# Substitutions in a minibinder against a Rieske domain-containing protein

The target is a Rieske domain-containing protein from *Granulosicoccus antarcticus*.

Target sequence: MPGTALCPFVDIPDGGSLCIVHDGFPIVLARKGRSVKAYVNACPHQYLPLNHRGEKLLSADGSILRCSNHGAGFSVINGEGVEGLGIGACLDAVPIIISADNQIVVAEVLGELAAVR

Starting binder sequence: WRRRRRLKRRILIQIYNLAGRIAEKKRLGKGGEFADEIDEDYEDMLVLFPRLKALNEASKDEDDEDFSKAIDELEYVLDILKR

Co-folded model of the target and the binder:
């Protein structure tokens, strides 16, 4: 699970998003230039998929992920709610890295490293 | 992923909330006053329930007995509320 590639970097449109399911876990990937951020694809308000009612999730400048259900907006950089019903809530971040092979890889293995100082 | 168990719990709670809202609307609006709202709530459950099942299946190497029992109960609840 951790260390497993989610998708190639190139599969994510620049200035766009890609919604995937990895081992039953719903993930939304957002790309702005060479930066990719990953979040759990569940709106914190009702836990519906952000793309339940539409596929276009990013603002024109790529800085805001918008839930298609009720228009809650979240900062792509840190997942914090910045618009509408998103204010006061945040998306649940999924730690990722971009590998040397340009794959998006889950970085959650670092939780095991808490026992190593 | 321990976050998977947290997401499972949150989705489970939301599904029960939707079921309760449907039941109350059916009780108050026996003449069909809330039919559109009931359909929307039911459609939201239909999106959430497969997600719960997929999350539970992916994490079955943990102790999932409580979630599996709840899923069986919700399958029955969804069938009843369909009417």
């Amino acid at each position: 699970m951790p260390g497993t590639a989610l998708c190639p970097f190139v599969d994510i449109p620049d200035g766009g998003s890609l919604c995937i399911v990895h081992d039953g876990f719903p993930i939304v990937l957002a790309r702005k230039g060479r930066s990719v951020k990953a979040y759990v694809n569940a709106c914190p308000h009702q836990y519906l998929p952000l793309n339940h009612r539409g596929e276009k999730l990013l603002s024109a400048d790529g800085s805001i992920l918008r839930c298609s259900n009720h228009g809650a907006g979240f900062s792509v950089i840190n997942g914090e709610g910045v618009e509408g019903l998103g204010i006061g809530a945040c998306l649940d971040a999924v730690p990722i890295i971009i590998s040397a092979d340009n794959q998006i890889v889950v970085a959650e293995v670092l939780g095991e490293l808490a026992a190593v100082r | 992923w321990r976050r998977r168990r947290r997401l499972k719990r949150r989705i489970l709670i939301q599904i029960y909330n939707l079921a309760g809202r449907i039941a109350e609307k059916k009780r108050l609006g026996k003449g069909g006053e809330f039919a559109d709202e009931i359909d929307e709530d039911y459609e939201d459950m239909l999106v959430l329930f497969p997600r719960l099942k997929a999350l539970n299946e992916a994490s079955k190497d943990e102790d999932d007995e409580d979630f599996s029992k709840a899923i069986d109960e919700l399958e029955y609840v969804l069938d009843i509320l369909k009417r």

Every structure and binding outcome described here comes from prediction rather than measurement.

## Trial 1: Ile11 to Arg

If the binder takes on Ile11 to Arg in its first helix, its predicted engagement with the target is impaired. Neither version docks reliably, so contacts cannot explain the decline. The starting sequence remains the working design.

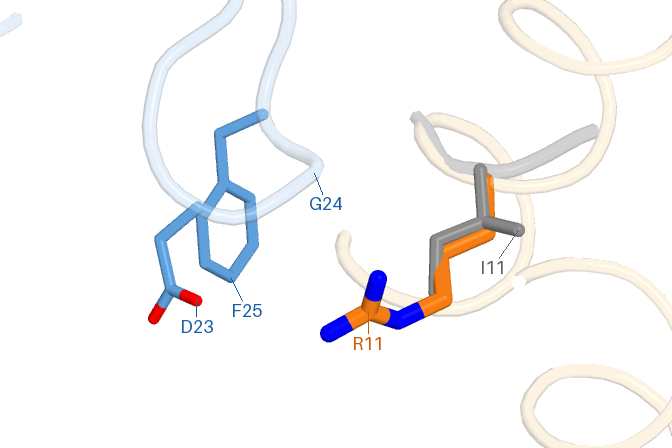
Ile11 to Arg near target Asp23, Gly24 and Phe25, with the old binder superimposed on the new pose (old side chain gray, new orange, target residues blue). The close-ups each come from a single predicted structure, whose polar contacts are dashed; the discussion ignores those that don't recur across predictions.

## Trial 2: Gln14 to Arg and Asp44 to Asn

When Gln14 to Arg and Asp44 to Asn are introduced into the first and second helices, respectively, predicted binding is essentially unchanged. The added positive charge leaves the binder's placement uncertain, and neither substitution is kept.

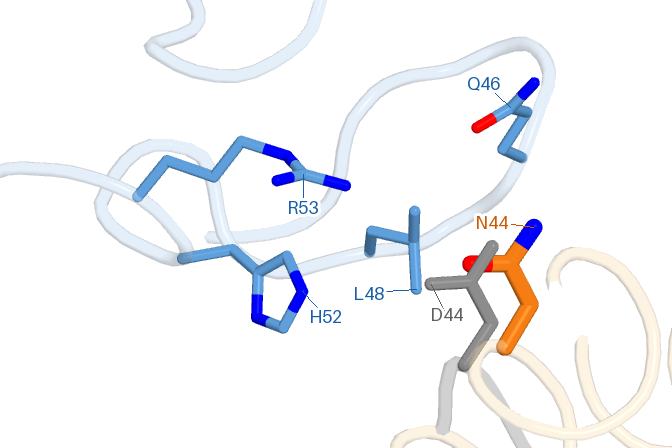
Asp44 to Asn, with target Gln46, Leu48, His52 and Arg53.

## Trial 3: Arg3 to Leu and Leu18 to Phe

Calculations indicate that Arg3 to Leu with Leu18 to Phe favors complex formation. A credible pose emerges, with Leu3 against target Phe25 and Phe18 against target Gln46. These nonpolar side chains may anchor the first helix at separate points, although their contributions cannot be separated. Both enter the working design.

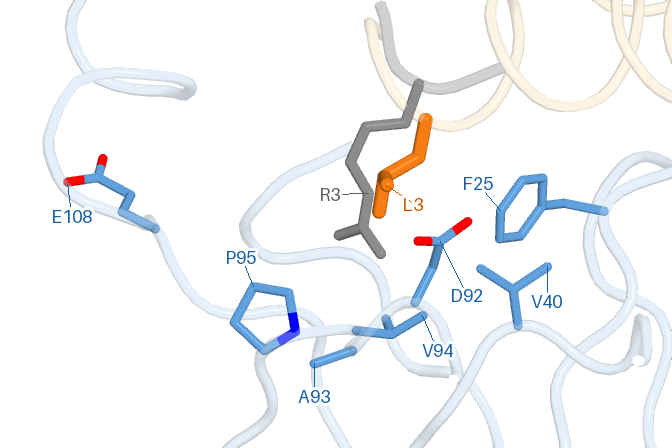
Arg3 to Leu, with target residues including Phe25, Val40 and Asp92.

## Trial 4: Arg10 to Ile and Leu55 to Val

Arg10 to Ile with Leu55 to Val is predicted to destabilize the complex greatly. Previously, Arg10 lay against target Tyr47, and Leu55, in the second helix, covered target Gly24 and Phe25; now no reliable pose remains. Both replacements are shorter, β-branched and less suited to helices, so either could be responsible. Both are discarded.

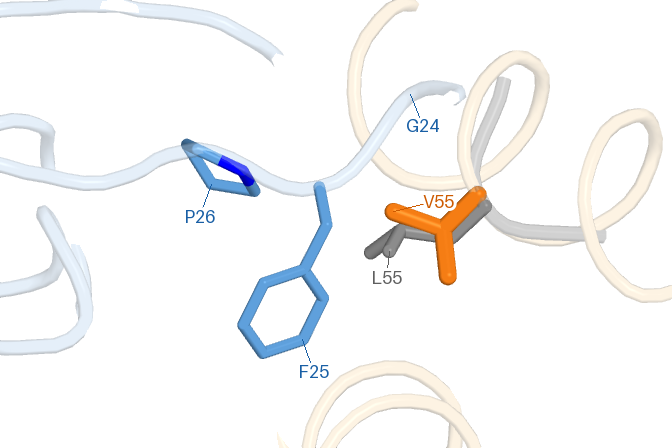
Leu55 to Val, with target Gly24, Phe25 and Pro26.

## Trial 5: Arg10 to Glu and Arg51 to Met

With Arg10 to Glu and Arg51 to Met, engagement will likely be enhanced. Glu10 still meets target Tyr47. In the second helix, Met51 retains the arginine's contact with target Pro49 but gives up target Pro26 and a hydrogen bond to the target's Asn41 backbone.

Binder Leu7 shifts from target Pro26 to Tyr47, Leu3 gains target Asp92, and Val47 leaves target Leu48. An uncharged methionine may suit the proline surface, but the benefit belongs to the pair, which is carried forward.

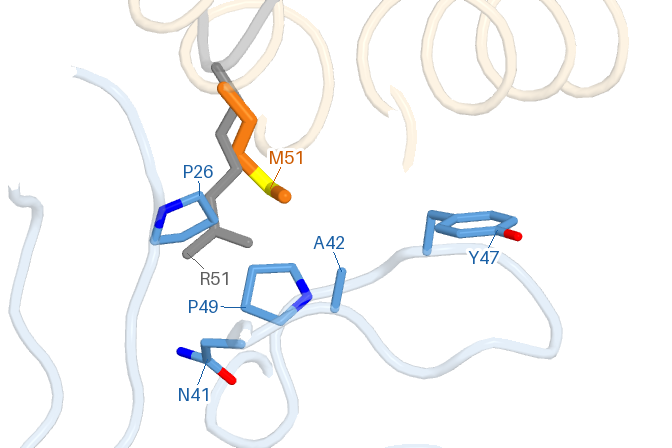
Arg51 to Met, with target Pro26, Asn41, Tyr47 and Pro49.

## Trial 6: Arg2 to Ser, Gln14 to Ser and Glu40 to Lys

When Arg2 to Ser, Gln14 to Ser and Glu40 to Lys enter together, predicted binding improves. Position 2, in the N-terminal loop, has no consistent target contact either way. Ser14 loses the glutamine's contact with target Tyr47 but stays against target Gln46 and hydrogen-bonds to its backbone.

In the second helix, Glu40 only grazed target Arg53, whereas Lys40 hydrogen-bonds to it through the binder's backbone. These bonds may outweigh the proximity of two positive charges. All three substitutions are retained.

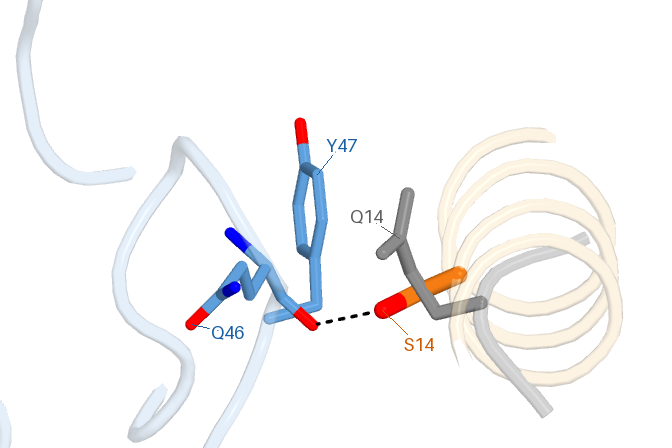
Gln14 to Ser, with target Gln46 and Tyr47.

## Trial 7: Glu10 to Ala

Calculations indicate that Glu10 to Ala is neutral toward complex formation. Alanine still touches target Tyr47, suggesting that this contact needs neither charge nor a long side chain. The working design keeps Glu10.

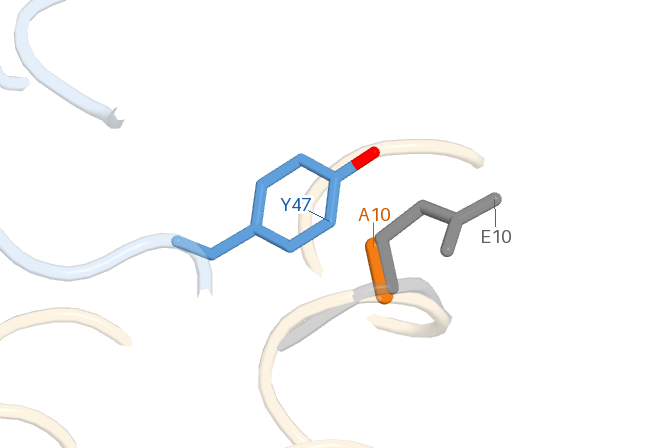
Glu10 to Ala, with target Tyr47.

## Trial 8: Trp1 to Met

Trp1 to Met is predicted to stabilize the complex and is adopted. Neither residue at this loop position touches the target consistently, so contacts leave the gain unexplained.

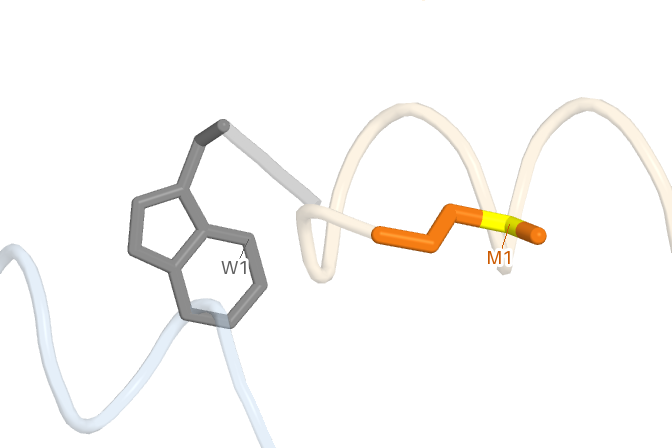
Trp1 to Met, with the old binder superimposed on the new pose and no target residue close enough to draw.

## Trial 9: Arg21 to Lys

If the binder takes on Arg21 to Lys, engagement will likely be preserved. Both basic side chains merely brush target Gln46 from the first helix. Binder Met1 and Leu3 gain backbone hydrogen bonds with target Ala115 and Leu113, respectively, without evident benefit. Arg21 stays.

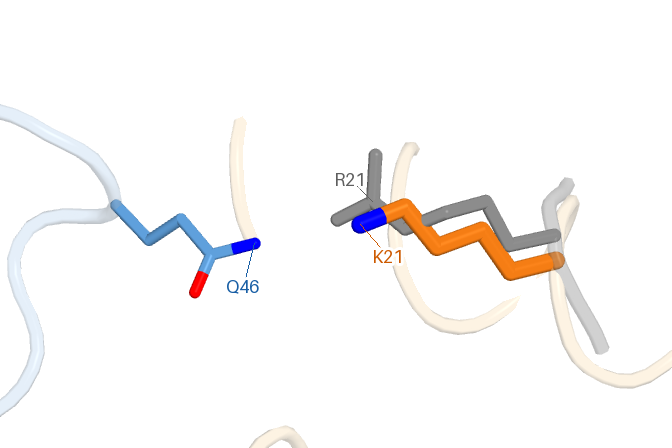
Arg21 to Lys, with target Gln46.

## Trial 10: Phe18 to Leu, Leu48 to Met and Met51 to Glu

When Phe18 to Leu, Leu48 to Met and Met51 to Glu are combined, predicted binding is greatly weakened. Phe18 reached target Gln46 and Leu48, whereas the smaller leucine holds neither. Met48 and Glu51 preserve the second helix's contacts with target Leu48 and Pro49, respectively, but binder Leu7 loses target Tyr47 and Ala54 loses target Gly24.

Removing the aromatic ring and placing a carboxylate against proline are both plausible costs. The set is discarded.

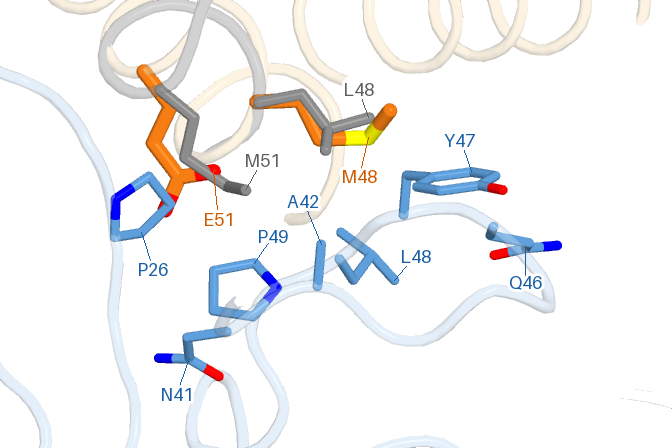
Leu48 to Met and Met51 to Glu, with target residues including Tyr47, Leu48 and Pro49.

## Trial 11: Leu55 to Ser

Calculations indicate that Leu55 to Ser disfavors complex formation. Leucine covered target Gly24 and Phe25, while the small, polar serine only skims Gly24. Binder Leu7 also moves from target Tyr47 to Pro26, Phe18 loses target Leu48, and Lys40 loses its bond to target Arg53. Leu55 therefore appears to help seat both helices, and it is kept.

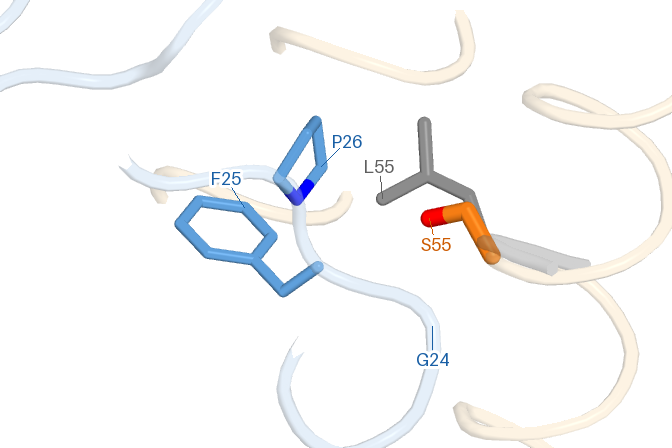
Leu55 to Ser, with target Gly24, Phe25 and Pro26.

## Trial 12: Leu7 to Met

Leu7 to Met leaves the modelled complex about as stable as before. Methionine maintains the first helix's contacts with target Val40 and Tyr47 but loses Phe25, while the binder's N-terminus gains backbone bonds to target Leu113 and Ala115. This hydrophobic patch seems to accept either side chain. Leu7 remains.

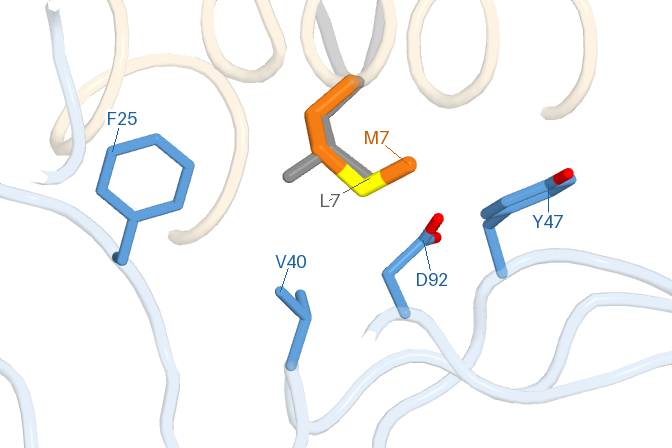
Leu7 to Met, with target Phe25, Val40, Tyr47 and Asp92.

## Trial 13: Leu48 to Tyr and Met51 to Leu

With Leu48 to Tyr and Met51 to Leu, engagement will likely be impaired. Both keep their predecessors' contacts; Tyr48 adds a hydrogen bond to the target's Gln46 backbone, and Leu51 adds target Pro26. The first helix also gains target Leu113 and Ala115.

However, binder Phe18 loses target Leu48, and Lys40 loses its bond to target Arg53. The bulkier tyrosine may disturb the fit, though it is not tested alone. Neither substitution is adopted.

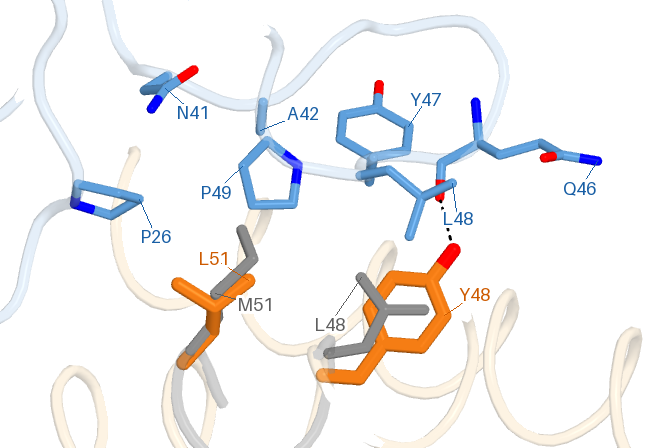
Leu48 to Tyr and Met51 to Leu, with target residues including Pro26, Gln46, Leu48 and Pro49.

## Trial 14: Glu10 to Asp

When Glu10 to Asp is introduced, predicted binding is essentially unchanged. The shorter acid stays against target Tyr47 and adds a hydrogen bond to it, and the N-terminal backbone bonds to target Leu113 and Ala115 reappear. Exposed hydrogen bonds compete with water, which may limit their value. Glu10 is retained.

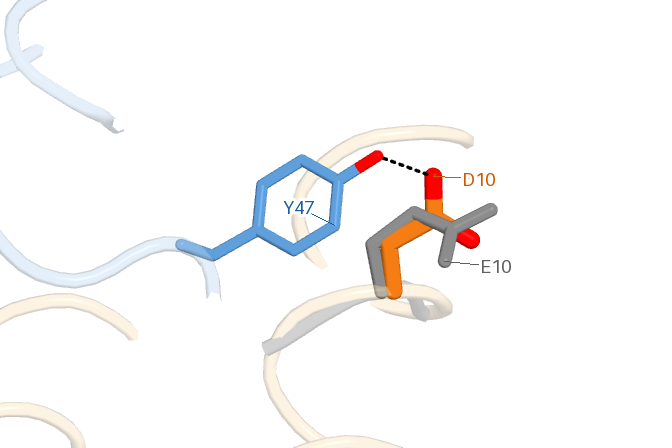
Glu10 to Asp, with target Tyr47.

## Trial 15: Lys40 to Tyr

Calculations indicate that Lys40 to Tyr is neutral toward complex formation. Tyrosine removes the like-charge pairing with target Arg53 and adds a hydrogen bond to it, while the first helix gains target Leu113 and Ala115. Both residues rest against Arg53 and bond to it through their backbone, which may matter more than side-chain identity. Lys40 stays.

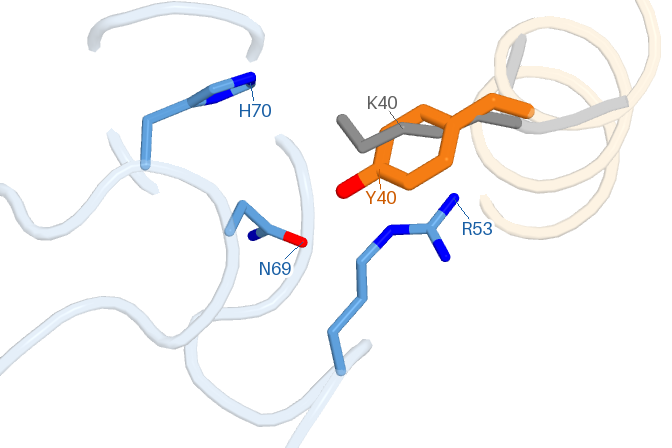
Lys40 to Tyr, with target Arg53, Asn69 and His70.

## Trial 16: Met51 to Phe and Leu55 to Gln

Met51 to Phe with Leu55 to Gln is predicted to destabilize the complex greatly. Phe51 touches target Pro26 as well as Pro49, but Gln55 exchanges leucine's packing against target Gly24 and Phe25 for a hydrogen bond to the Gly24 backbone.

Binder Arg6 gains a hydrogen bond to target Tyr47, while Ala54 loses target Gly24 and Lys40 its bond to target Arg53. As with serine, a polar residue at position 55 seems a poor replacement, although Phe51 may share responsibility. Both are dropped.

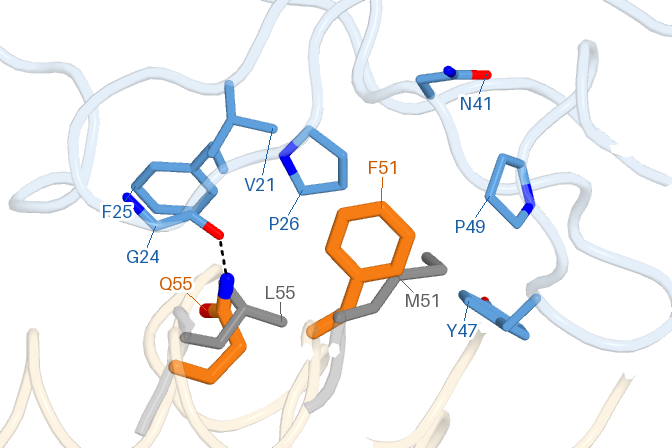
Met51 to Phe and Leu55 to Gln, with target Gly24, Phe25, Pro26 and Pro49.

## Trial 17: Glu10 to Lys and Leu55 to Phe

If the binder takes on Glu10 to Lys and Leu55 to Phe, engagement will likely be severely impaired. The pose that placed these positions against target Tyr47, Gly24 and Phe25 is no longer reliable. Since position 10 has accommodated varied residues, including arginine, excess bulk at position 55 is the likelier, though unproven, cause. The working design is unchanged.

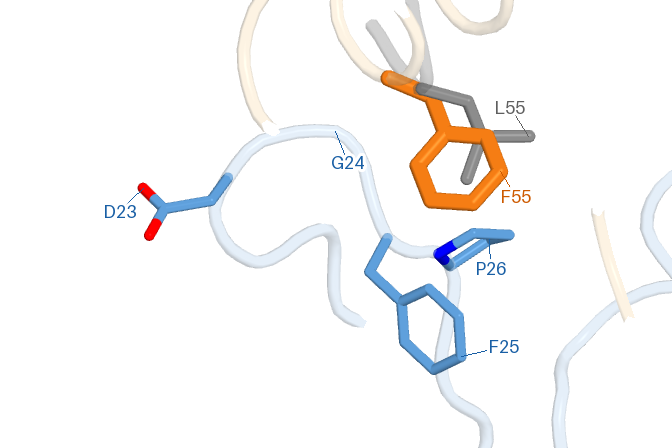
Leu55 to Phe, with target Asp23, Gly24, Phe25 and Pro26.

## Trial 18: Asp64 to Ser

When Asp64 to Ser is introduced, predicted binding improves, and the substitution is kept. This third-helix position has no persistent target contact before or after, so the interface offers no direct explanation.

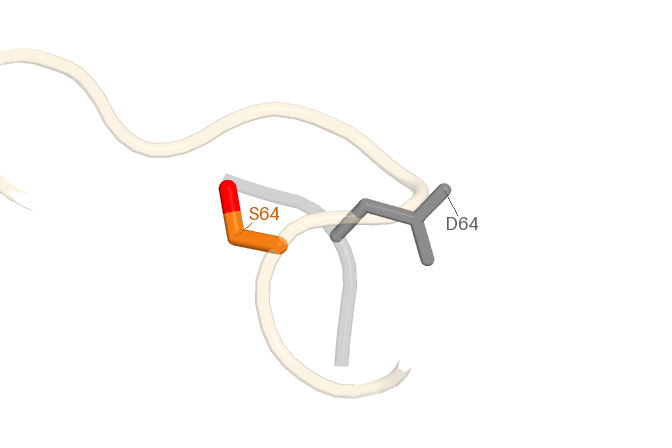
Asp64 to Ser, with no target residue close enough to draw.

## The final design and the target's preferences

The best design comes from trial 18, with a confidently modelled interface and far better predicted binding than the start.

Final binder sequence: MSLRRRLKREILISIYNFAGRIAEKKRLGKGGEFADEIDKDYEDMLVLFPMLKALNEASKDEDSEDFSKAIDELEYVLDILKR

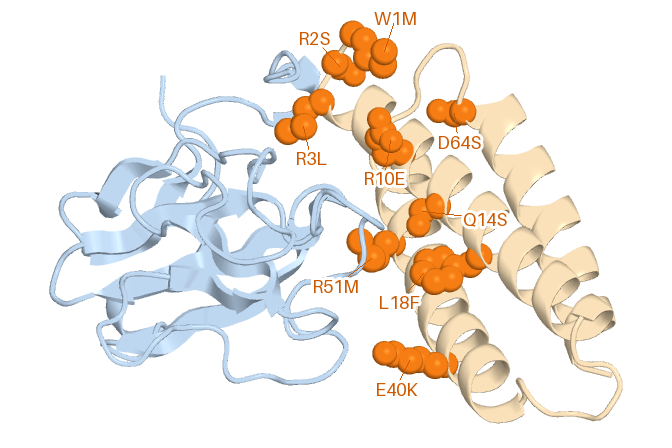
The final complex, with the target pale blue, the binder pale orange and side chains that differ from the start as orange spheres.

The predictions favor a largely nonpolar face across two helices. On the first, Leu3 meets target Phe25, leucine or methionine at position 7 covers target Val40 and Tyr47, and the aromatic Phe18 reaches target Gln46 and Leu48. On the second, Leu48 meets target Leu48, Met51 meets target Pro49, and Leu55 covers target Gly24 and Phe25.

Polar contacts complete the model: binder Ser14 bonds to the target's Gln46 backbone, Arg4 bonds to its Asp23 backbone, and Arg6 forms a salt bridge with target Asp92. The binder's acidic Glu43 and Asp44 pair with target Arg53. None of these is tested in isolation.

Positions 10, 21 and 40 tolerate the single substitutions tried, and extra hydrogen bonds there or at the N-terminus bring no predicted gain. The predictions argue most consistently against replacing Leu55, since every smaller, polar or aromatic alternative fares worse, although only serine is tested alone. More tentatively, they favor keeping Phe18, Leu48 and Met51 together.